The target is an N-acetyltransferase from Deinococcus.

Target sequence: MSDITIRNQTELKHYEAVLNGEVVAFAEYRPLEGAVMFAHTEVNESIEGKGIGSALIRQALDETRAAGKWVIPMCPFVVGFIQRHPEYVEAVNPQHRRIFGI

Starting nanobody, numbered sequentially along the chain: QVQLQESGGGLVQAGGSLRLSCAVSGSGFVPLLMGWYRQAPGKQREFVASINVVGRINYRDSVKGRFTISRDNAKNTVYLQMNSLKPEDTAVYYCNAEVLYLPPPFPVFDYWGQGTQVTVSS

The predicted pose of the binder on its target:
């Protein structure tokens, strides 16, 4: 993952992955009191670099957990990531897990 | 303040089609899981179909291939397209929603519609 920078653009309410100066993936979110709701994720398939979307979501979830906030995974990409990485199930409120299929 | 309003029931001949709708109204919430249950006279309420907010769908086996569930997240509305209807599909159909309240601690509550009658004549 050389030259990938992942950053939180808090004014735009999204995490983004930047490769060679260009945004190649982003994860939009809605901040709530005590939670972050992840609403939409896009990954540019025209750019070589497997795992960019997963790296993006991993950092976003790690930072949300470090801030002591729940993750509300309202998009299929984030749900899919959690399904493949079950250690992140604990970031989701237990009452929500069944409904999201995690 | 959350209210479910079903529509689209009625009387049809076997082989016919109906489309049920259920709108979830109110503010400060997000429907996470929406679906349909049905109850025939003298029988227990049974699951028909469900769809969650990210598009995961489940069907009762006896309706698979005949019924199609879909949702419009912008309208908080769930639809059930019922094709190739059979007399055994005769029941009151109930809309169900599991709704996330946005204020902390983000609880999820179950809501039910009042039901709409579907009658399939042979």
């Amino acid at each position: 993952m050389s030259d990938i920078t992942i950053r939180n653009q808090t004014e735009l309410k999204h995490y983004e992955a930047v490769l060679n100066g260009e945004v190649v993936a982003f994860a939009e979110y809605r901040p709530l009191e005590g939670a972050v709701m992840f609403a939409h994720t896009e990954v540019n398939e025209s750019i070589e670099g497997k795992g960019i979307g997963s790296a993006l979501i991993r950092q976003a979830l790690d930072e949300t957990r470090a801030a002591g906030k729940w993750v509300i995974p309202m998009c299929p990409f984030v749900v899919g990531f959690i399904q493949r990485h079950p250690e992140y199930v604990e970031a989701v409120n237990p009452q929500h897990r069944r409904i999201f299929g995690i | 303040q959350v209210q479910l309003q079903e529509s689209g029931g009625g009387l049809v001949q076997a082989g016919g089609s109906l489309r049920l709708s259920c709108a979830v109204s109110g503010s400060g919430f997000v429907p996470l899981l929406m679906g349909w249950y049905r109850q025939a006279p003298g029988k227990q309420r049974e699951f028909v179909a469900s769809i969650n907010v990210v598009g995961r769908i489940n069907y009762r086996d006896s309706v698979k291939g005949r019924f199609t569930i879909s949702r419009d997240n912008a309208k908080n509305t769930v639809y059930l397209q019922m094709n190739s209807l059979k007399p055994e599909d005769t029941a009151v159909y109930y809309c169900n929603a599991e709704v996330l309240y946005l204020p902390p601690p983000f609880p999820v509550f179950d809501y039910w519609g009042q039901g709409t009658q579907v009658t399939v004549s042979s």

Every structure and every effect on binding described here is a computer prediction, not a measurement.

The first mutant of the nanobody is p.Val53Asp + p.Pro104Lys. In the starting design, Val53 in CDR2 rests on the target's Met74 and Phe100, and Pro104 in CDR3 lies against the target's Glu33. Predicted binding is greatly reduced, and the starting design remains the current lead. Asp53 still meets the same residues, while Lys104 only grazes Glu33 and forms no salt bridge. Placing a charge against nonpolar side chains is probably costly, and losing the rigid proline may loosen CDR3, but the two effects cannot be separated.

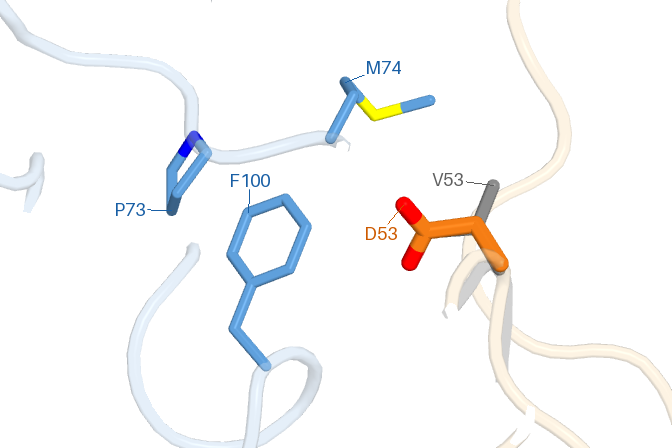
The p.Val53Asp substitution beside the target's Pro73, Met74 and Phe100, with the old side chain gray, the new one orange and target residues blue. These views use one predicted model apiece and draw its polar contacts as dashes; some don't hold up in repeat predictions, and the text doesn't count them.

Next comes p.Arg56Asn + p.Phe106Trp. Arg56 in CDR2 only brushes the target's Gly101. Phe106 in CDR3 nestles among the target's Leu32, Gly34, Ala35, Trp70 and Ile72, and its backbone hydrogen-bonds to His96. Computed binding goes down, so neither substitution is kept. Asn56 has marginal contact with the target's Gln83 and Phe100. Trp106 retains the hydrogen bond and most neighbors but trades Leu32 for Glu33, suggesting that the larger ring may fit less well.

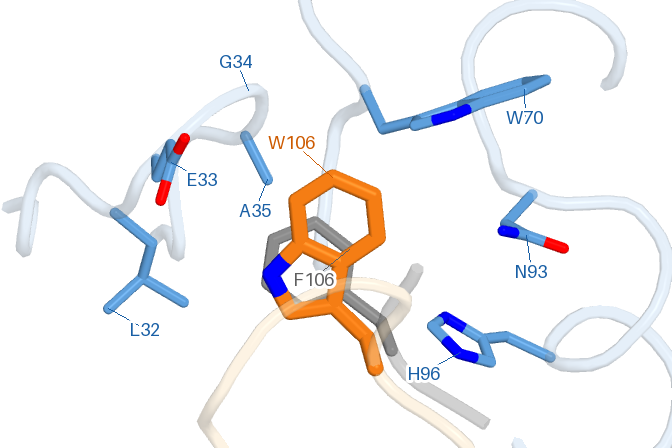
The p.Phe106Trp substitution among the target's Leu32, Glu33, Ala35, Trp70 and His96.

In p.Leu32Gln + p.Phe106Leu, the same phenylalanine changes together with the binder's Leu32, a CDR1 residue touching the target's Met74, Ile99 and Phe100. The modelled interface deteriorates sharply, and the pair is dropped. The nanobody can no longer be placed reliably on the target. A polar amide on a greasy patch and a smaller side chain at 106 could each weaken hydrophobic packing.

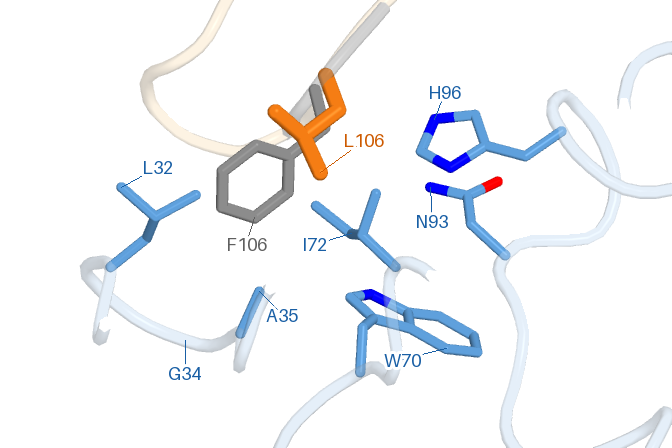
The p.Phe106Leu substitution, overlaid on the earlier design's pose, near the target's Leu32, Trp70, Ile72 and His96.

The mutant p.Glu98Asp + p.Pro107Leu alters two CDR3 residues. The binder's Glu98 forms a salt bridge with the target's Arg98 and leans on Ile99, whereas Pro107 hardly reaches the target's Gln95. The combination is predicted to be very harmful and is discarded. No dependable binding arrangement emerges. Aspartate keeps the charge but is one carbon shorter and may fall short of the arginine, while removing the proline could change the loop's shape.

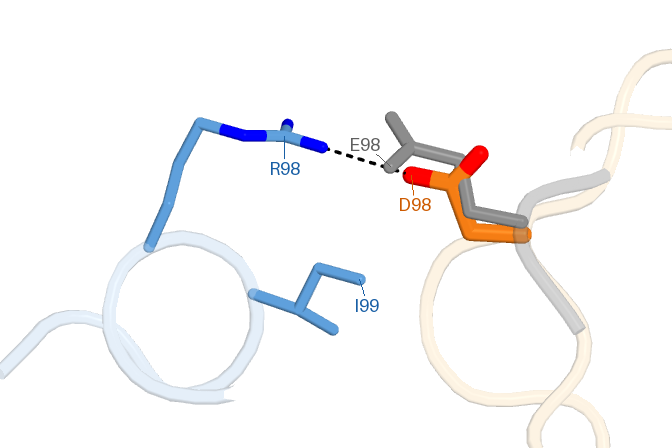
The p.Glu98Asp substitution with the target's Arg98 and Ile99.

With p.Leu32Val + p.Arg56Ser, smaller residues replace the leucine on the target's Met74, Ile99 and Phe100 and the arginine that skims Gly101. Predicted binding is improved, and this mutant becomes the current lead. Val32 keeps Ile99 and Phe100 but leaves Met74, and Ser56 makes no lasting contact. Elsewhere, the binder's Leu33 gains packing against the target's Ile99, its Leu100 against Phe100, and its Phe106 against His96, although Phe106 loses Trp70. The loops may be settling more closely around the target's helix at His96 to Phe100, though either substitution could be responsible.

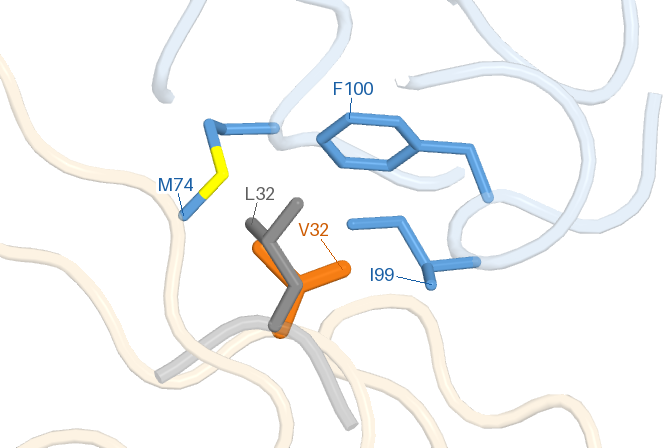
The p.Leu32Val substitution beside the target's Met74, Ile99 and Phe100.

On this background, p.Pro104Gln + p.Val108Gln replaces the proline next to the target's Glu33 and a CDR3 valine that sits on the target's Ile99. Computed binding falls steeply, leaving the current lead in place. The mutant's position on the target is uncertain. Glutamine is a poor chemical match for isoleucine and lacks proline's backbone restraint, so both substitutions are plausible causes.

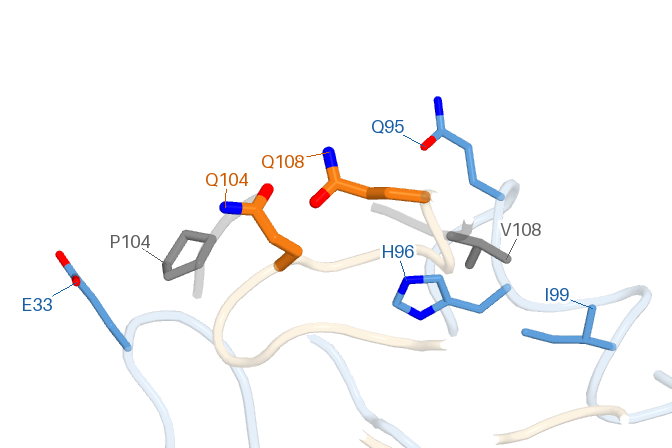
The p.Val108Gln + p.Pro104Gln substitutions, overlaid on the earlier design's pose, with the target's Glu33, Gln95, His96 and Ile99.

The pair p.Val32Leu + p.Phe106Thr restores the original leucine where valine touches the target's Ile99 and Phe100, and replaces the ring now lying on the target's Leu32, Ala35, Ile72 and His96. Predicted binding is strongly reduced, and neither is adopted. There is no trustworthy complex to inspect. Since the starting design accommodates leucine at 32, suspicion falls more on threonine, which removes the ring's packing and brings a polar, branched side chain close to the backbone.

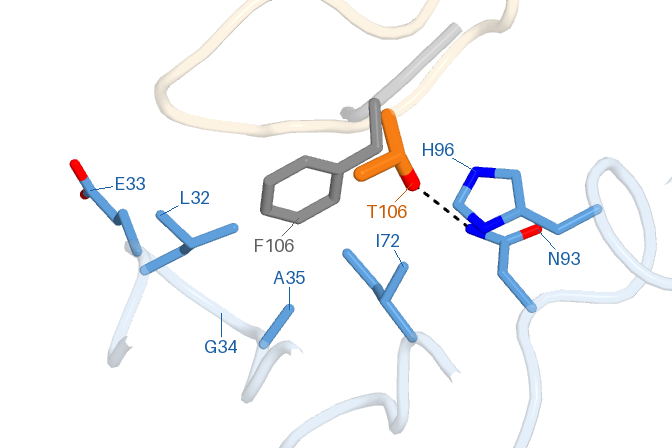
The p.Phe106Thr substitution near the target's Leu32, Ala35, Ile72 and His96.

In p.Val32Phe + p.Leu102Ile, the valine on the target's Ile99 and Phe100 becomes aromatic. The other site, Leu102 in CDR3, lightly touches the target's Arg30, Leu32 and Met37. This mutant is predicted to be severely harmful and is set aside. Again, no convincing docked structure results. Phenylalanine may crowd a space that valine fills adequately, or isoleucine's branching near the backbone may disturb CDR3.

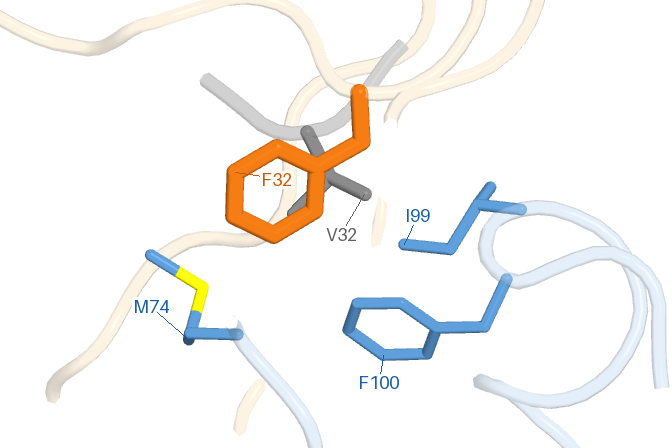
The p.Val32Phe substitution by the target's Met74, Ile99 and Phe100.

A single substitution, p.Val53Phe, enlarges the CDR2 residue that contacts the target's Met74 and Phe100. Predicted binding is essentially unchanged, and the current lead keeps its valine. Phe53 stays on Met74 but loses Phe100. The position appears to have room for a ring without profiting from it.

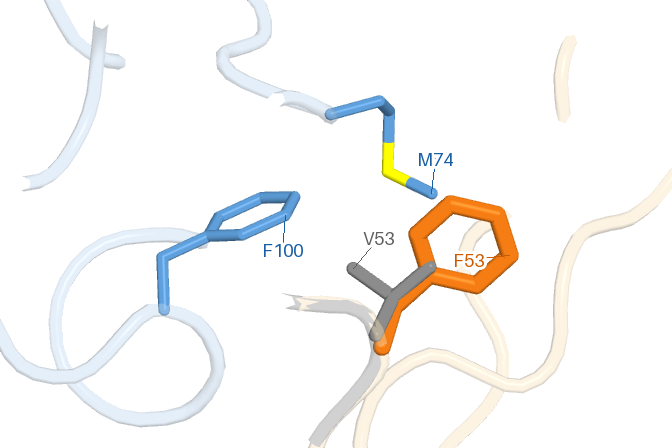
The p.Val53Phe substitution with the target's Met74 and Phe100.

The mutant p.Phe106Gly + p.Val108Leu removes the side chain on the target's Leu32, Ala35, Ile72 and His96, and lengthens the one on Ile99. The modelled interface deteriorates badly, so the pair is not retained. How this nanobody would sit is unresolved. The ring's packing may be lost with nothing to compensate, or leucine may be too long at 108; this mutant cannot distinguish the two.

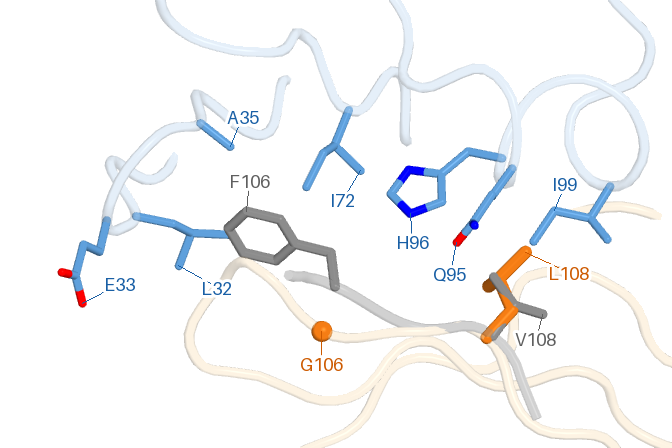
The p.Phe106Gly + p.Val108Leu substitutions, overlaid on the earlier design's pose, near the target's Leu32, Ile72, His96 and Ile99.

With p.Val53Thr, a hydroxyl replaces one methyl group of the valine on the target's Met74 and Phe100. The substitution is predicted to be harmless but brings no clear gain, and it is not carried forward. Thr53 preserves both contacts, probably because it has nearly the shape of valine. Modest polarity is therefore tolerated here, which need not extend to aspartate's full charge.

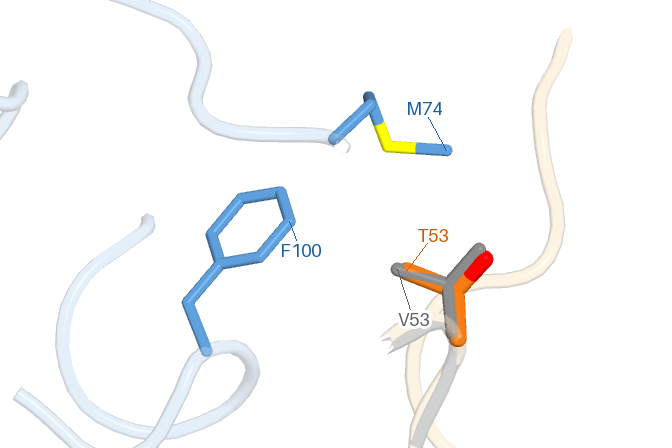
The p.Val53Thr substitution against the target's Met74 and Phe100.

The substitution p.Phe29Ile changes a CDR1 residue with no persistent contact to the target. Computed binding goes up, making this the current lead. Ile29 also stays clear of the target, but the binder's Val54 picks up packing against the target's Met74. Direct contacts at 29 do not explain the gain, which may come from a shift in how CDR1 and CDR2 sit together.

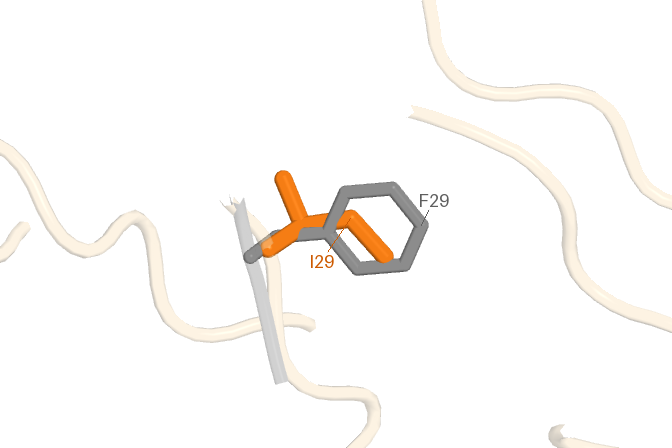
The p.Phe29Ile substitution, with no target residue close enough to be drawn.

Now p.Phe106Leu is made alone, at the ring that covers the target's Leu32, Ala35, Ile72 and His96. Predicted binding is reduced by a wide margin, and phenylalanine stays. Leu106 keeps both the backbone hydrogen bond and the packing with His96 but loses the other partners, and the binder's Val54 slips off the target's Met74. This time the effect belongs to one substitution. Leucine apparently cannot cover the same surface, and nothing else moves in to do so.

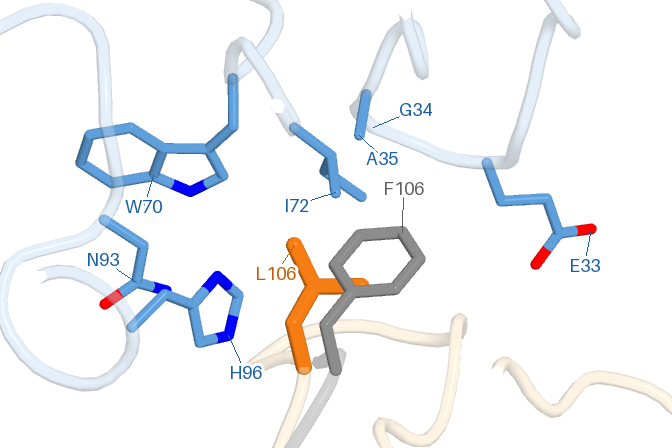
The p.Phe106Leu substitution near the target's Ala35, Trp70, Ile72 and His96.

In p.Pro103Glu + p.Phe106Gly, that ring on the target's Leu32, Ala35, Ile72 and His96 is removed, and a CDR3 proline with no regular target contact becomes acidic. The modelled interface improves, and both substitutions enter the current lead. Glu103 forms a salt bridge with the target's Arg30, while Gly106 retains the backbone hydrogen bond to His96. The binder's Leu100 gains packing against the target's Ile72, and its Leu102 against the target's Leu32 and Met37. CDR3 seems to rearrange so that these leucines cover hydrophobic surface in the ring's absence, with the salt bridge as an anchor. Glycine at 106 fared very differently alongside Leu108, so its effect probably depends on context, and the credit here belongs to the pair.

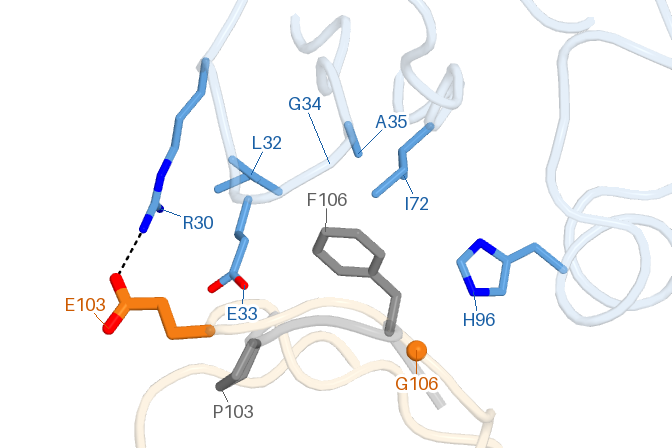
The p.Phe106Gly + p.Pro103Glu substitutions with the target's Arg30, Leu32, Ile72 and His96.

The mutant p.Val53Met + p.Val54Leu lengthens adjacent CDR2 residues. Val53 touches the target's Met74 and Phe100, and Val54 lies across Met74, Cys75, Pro76 and Val79. Computed binding goes down sharply, and both valines are kept. Met53 loses Phe100, while Leu54 has the same partners as before. The contacts explain little, since Phe53 also lost Phe100 without a predicted penalty. A tight fit at 54, or crowding between the two longer side chains, is possible.

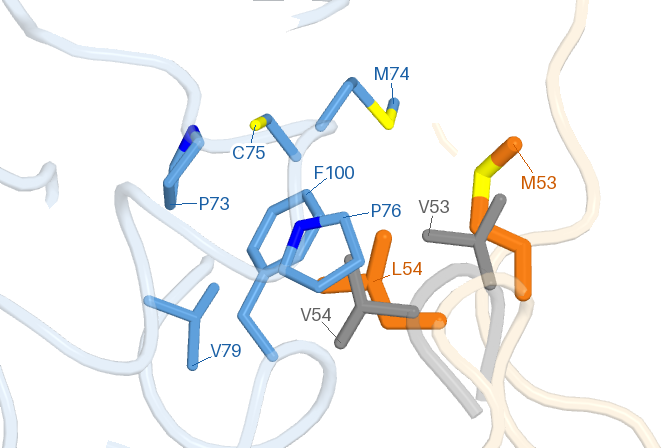
The p.Val54Leu + p.Val53Met substitutions beside the target's Met74, Cys75, Pro76, Val79 and Phe100.

In p.Leu100Met + p.Leu102Val, the binder's Leu100 starts out against the target's Ile72 and His96, and its Leu102 against the target's Leu32 and Met37. The pair is predicted to be highly harmful and is rejected. Met100 additionally reaches the target's Met74, and the binder's Pro105 gains Glu33, but the shorter Val102 loses Met37. Farther away, the binder's Val32 leaves the target's Phe100, its Leu33 leaves Ile99, and its Asn52 loses a hydrogen bond to the Ile99 backbone. Reshaping these CDR3 side chains may tilt the nanobody enough to loosen the other loops.

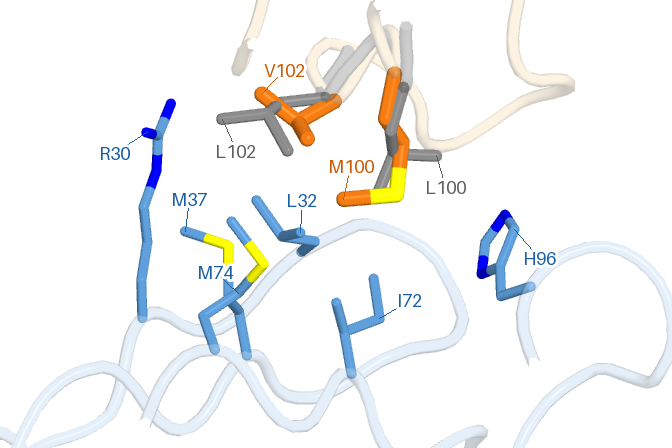
The p.Leu100Met + p.Leu102Val substitutions among the target's Leu32, Met37, Ile72, Met74 and His96.

The best design overall carries p.Phe29Ile + p.Leu32Val + p.Arg56Ser + p.Pro103Glu + p.Phe106Gly. Its predicted binding is greatly improved over the start, and its interface is modelled with confidence.

Final sequence: QVQLQESGGGLVQAGGSLRLSCAVSGSGIVPVLMGWYRQAPGKQREFVASINVVGSINYRDSVKGRFTISRDNAKNTVYLQMNSLKPEDTAVYYCNAEVLYLEPPGPVFDYWGQGTQVTVSS

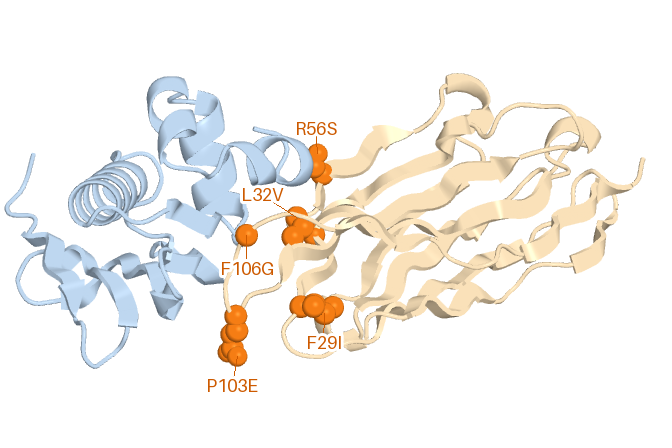
The whole final complex, with the target pale blue, the binder pale orange and the side chains that differ from the start as orange spheres.

For this target, the predictions favor compact hydrophobic side chains over a largely nonpolar surface. The binder's Val32, Leu33 and Val108 gather on the target's Ile99, with Val32 also reaching Phe100. Its Val30, Val53 and Val54 meet the target's Met74, and Val54 extends to Cys75, Pro76 and Val79. Position 53 also accepts threonine or phenylalanine. In CDR3, Leu100, Leu102 and Pro105 together cover the target's Leu32, Met37, Ile72 and His96, while Pro104 lies against Glu33. Away from direct contact, isoleucine is preferred at binder position 29.

The favored polar anchors are glutamates at binder positions 98 and 103, paired with the target's Arg98 and Arg30, and hydrogen bonds from Asn52 to the target's Ile99 backbone and from the backbone of residue 106 to His96. Position 106 does well as phenylalanine alongside Pro103, or as glycine alongside Glu103.

The predictions argue against shrinking Phe106 without compensation. Less certainly, because these substitutions come only in pairs, they discourage a charge at binder position 53, glutamine at 32 or 108, extra bulk at 32, 54 or 108, a shorter acid at 98, and replacing Leu100, Leu102, Pro104 or Pro107.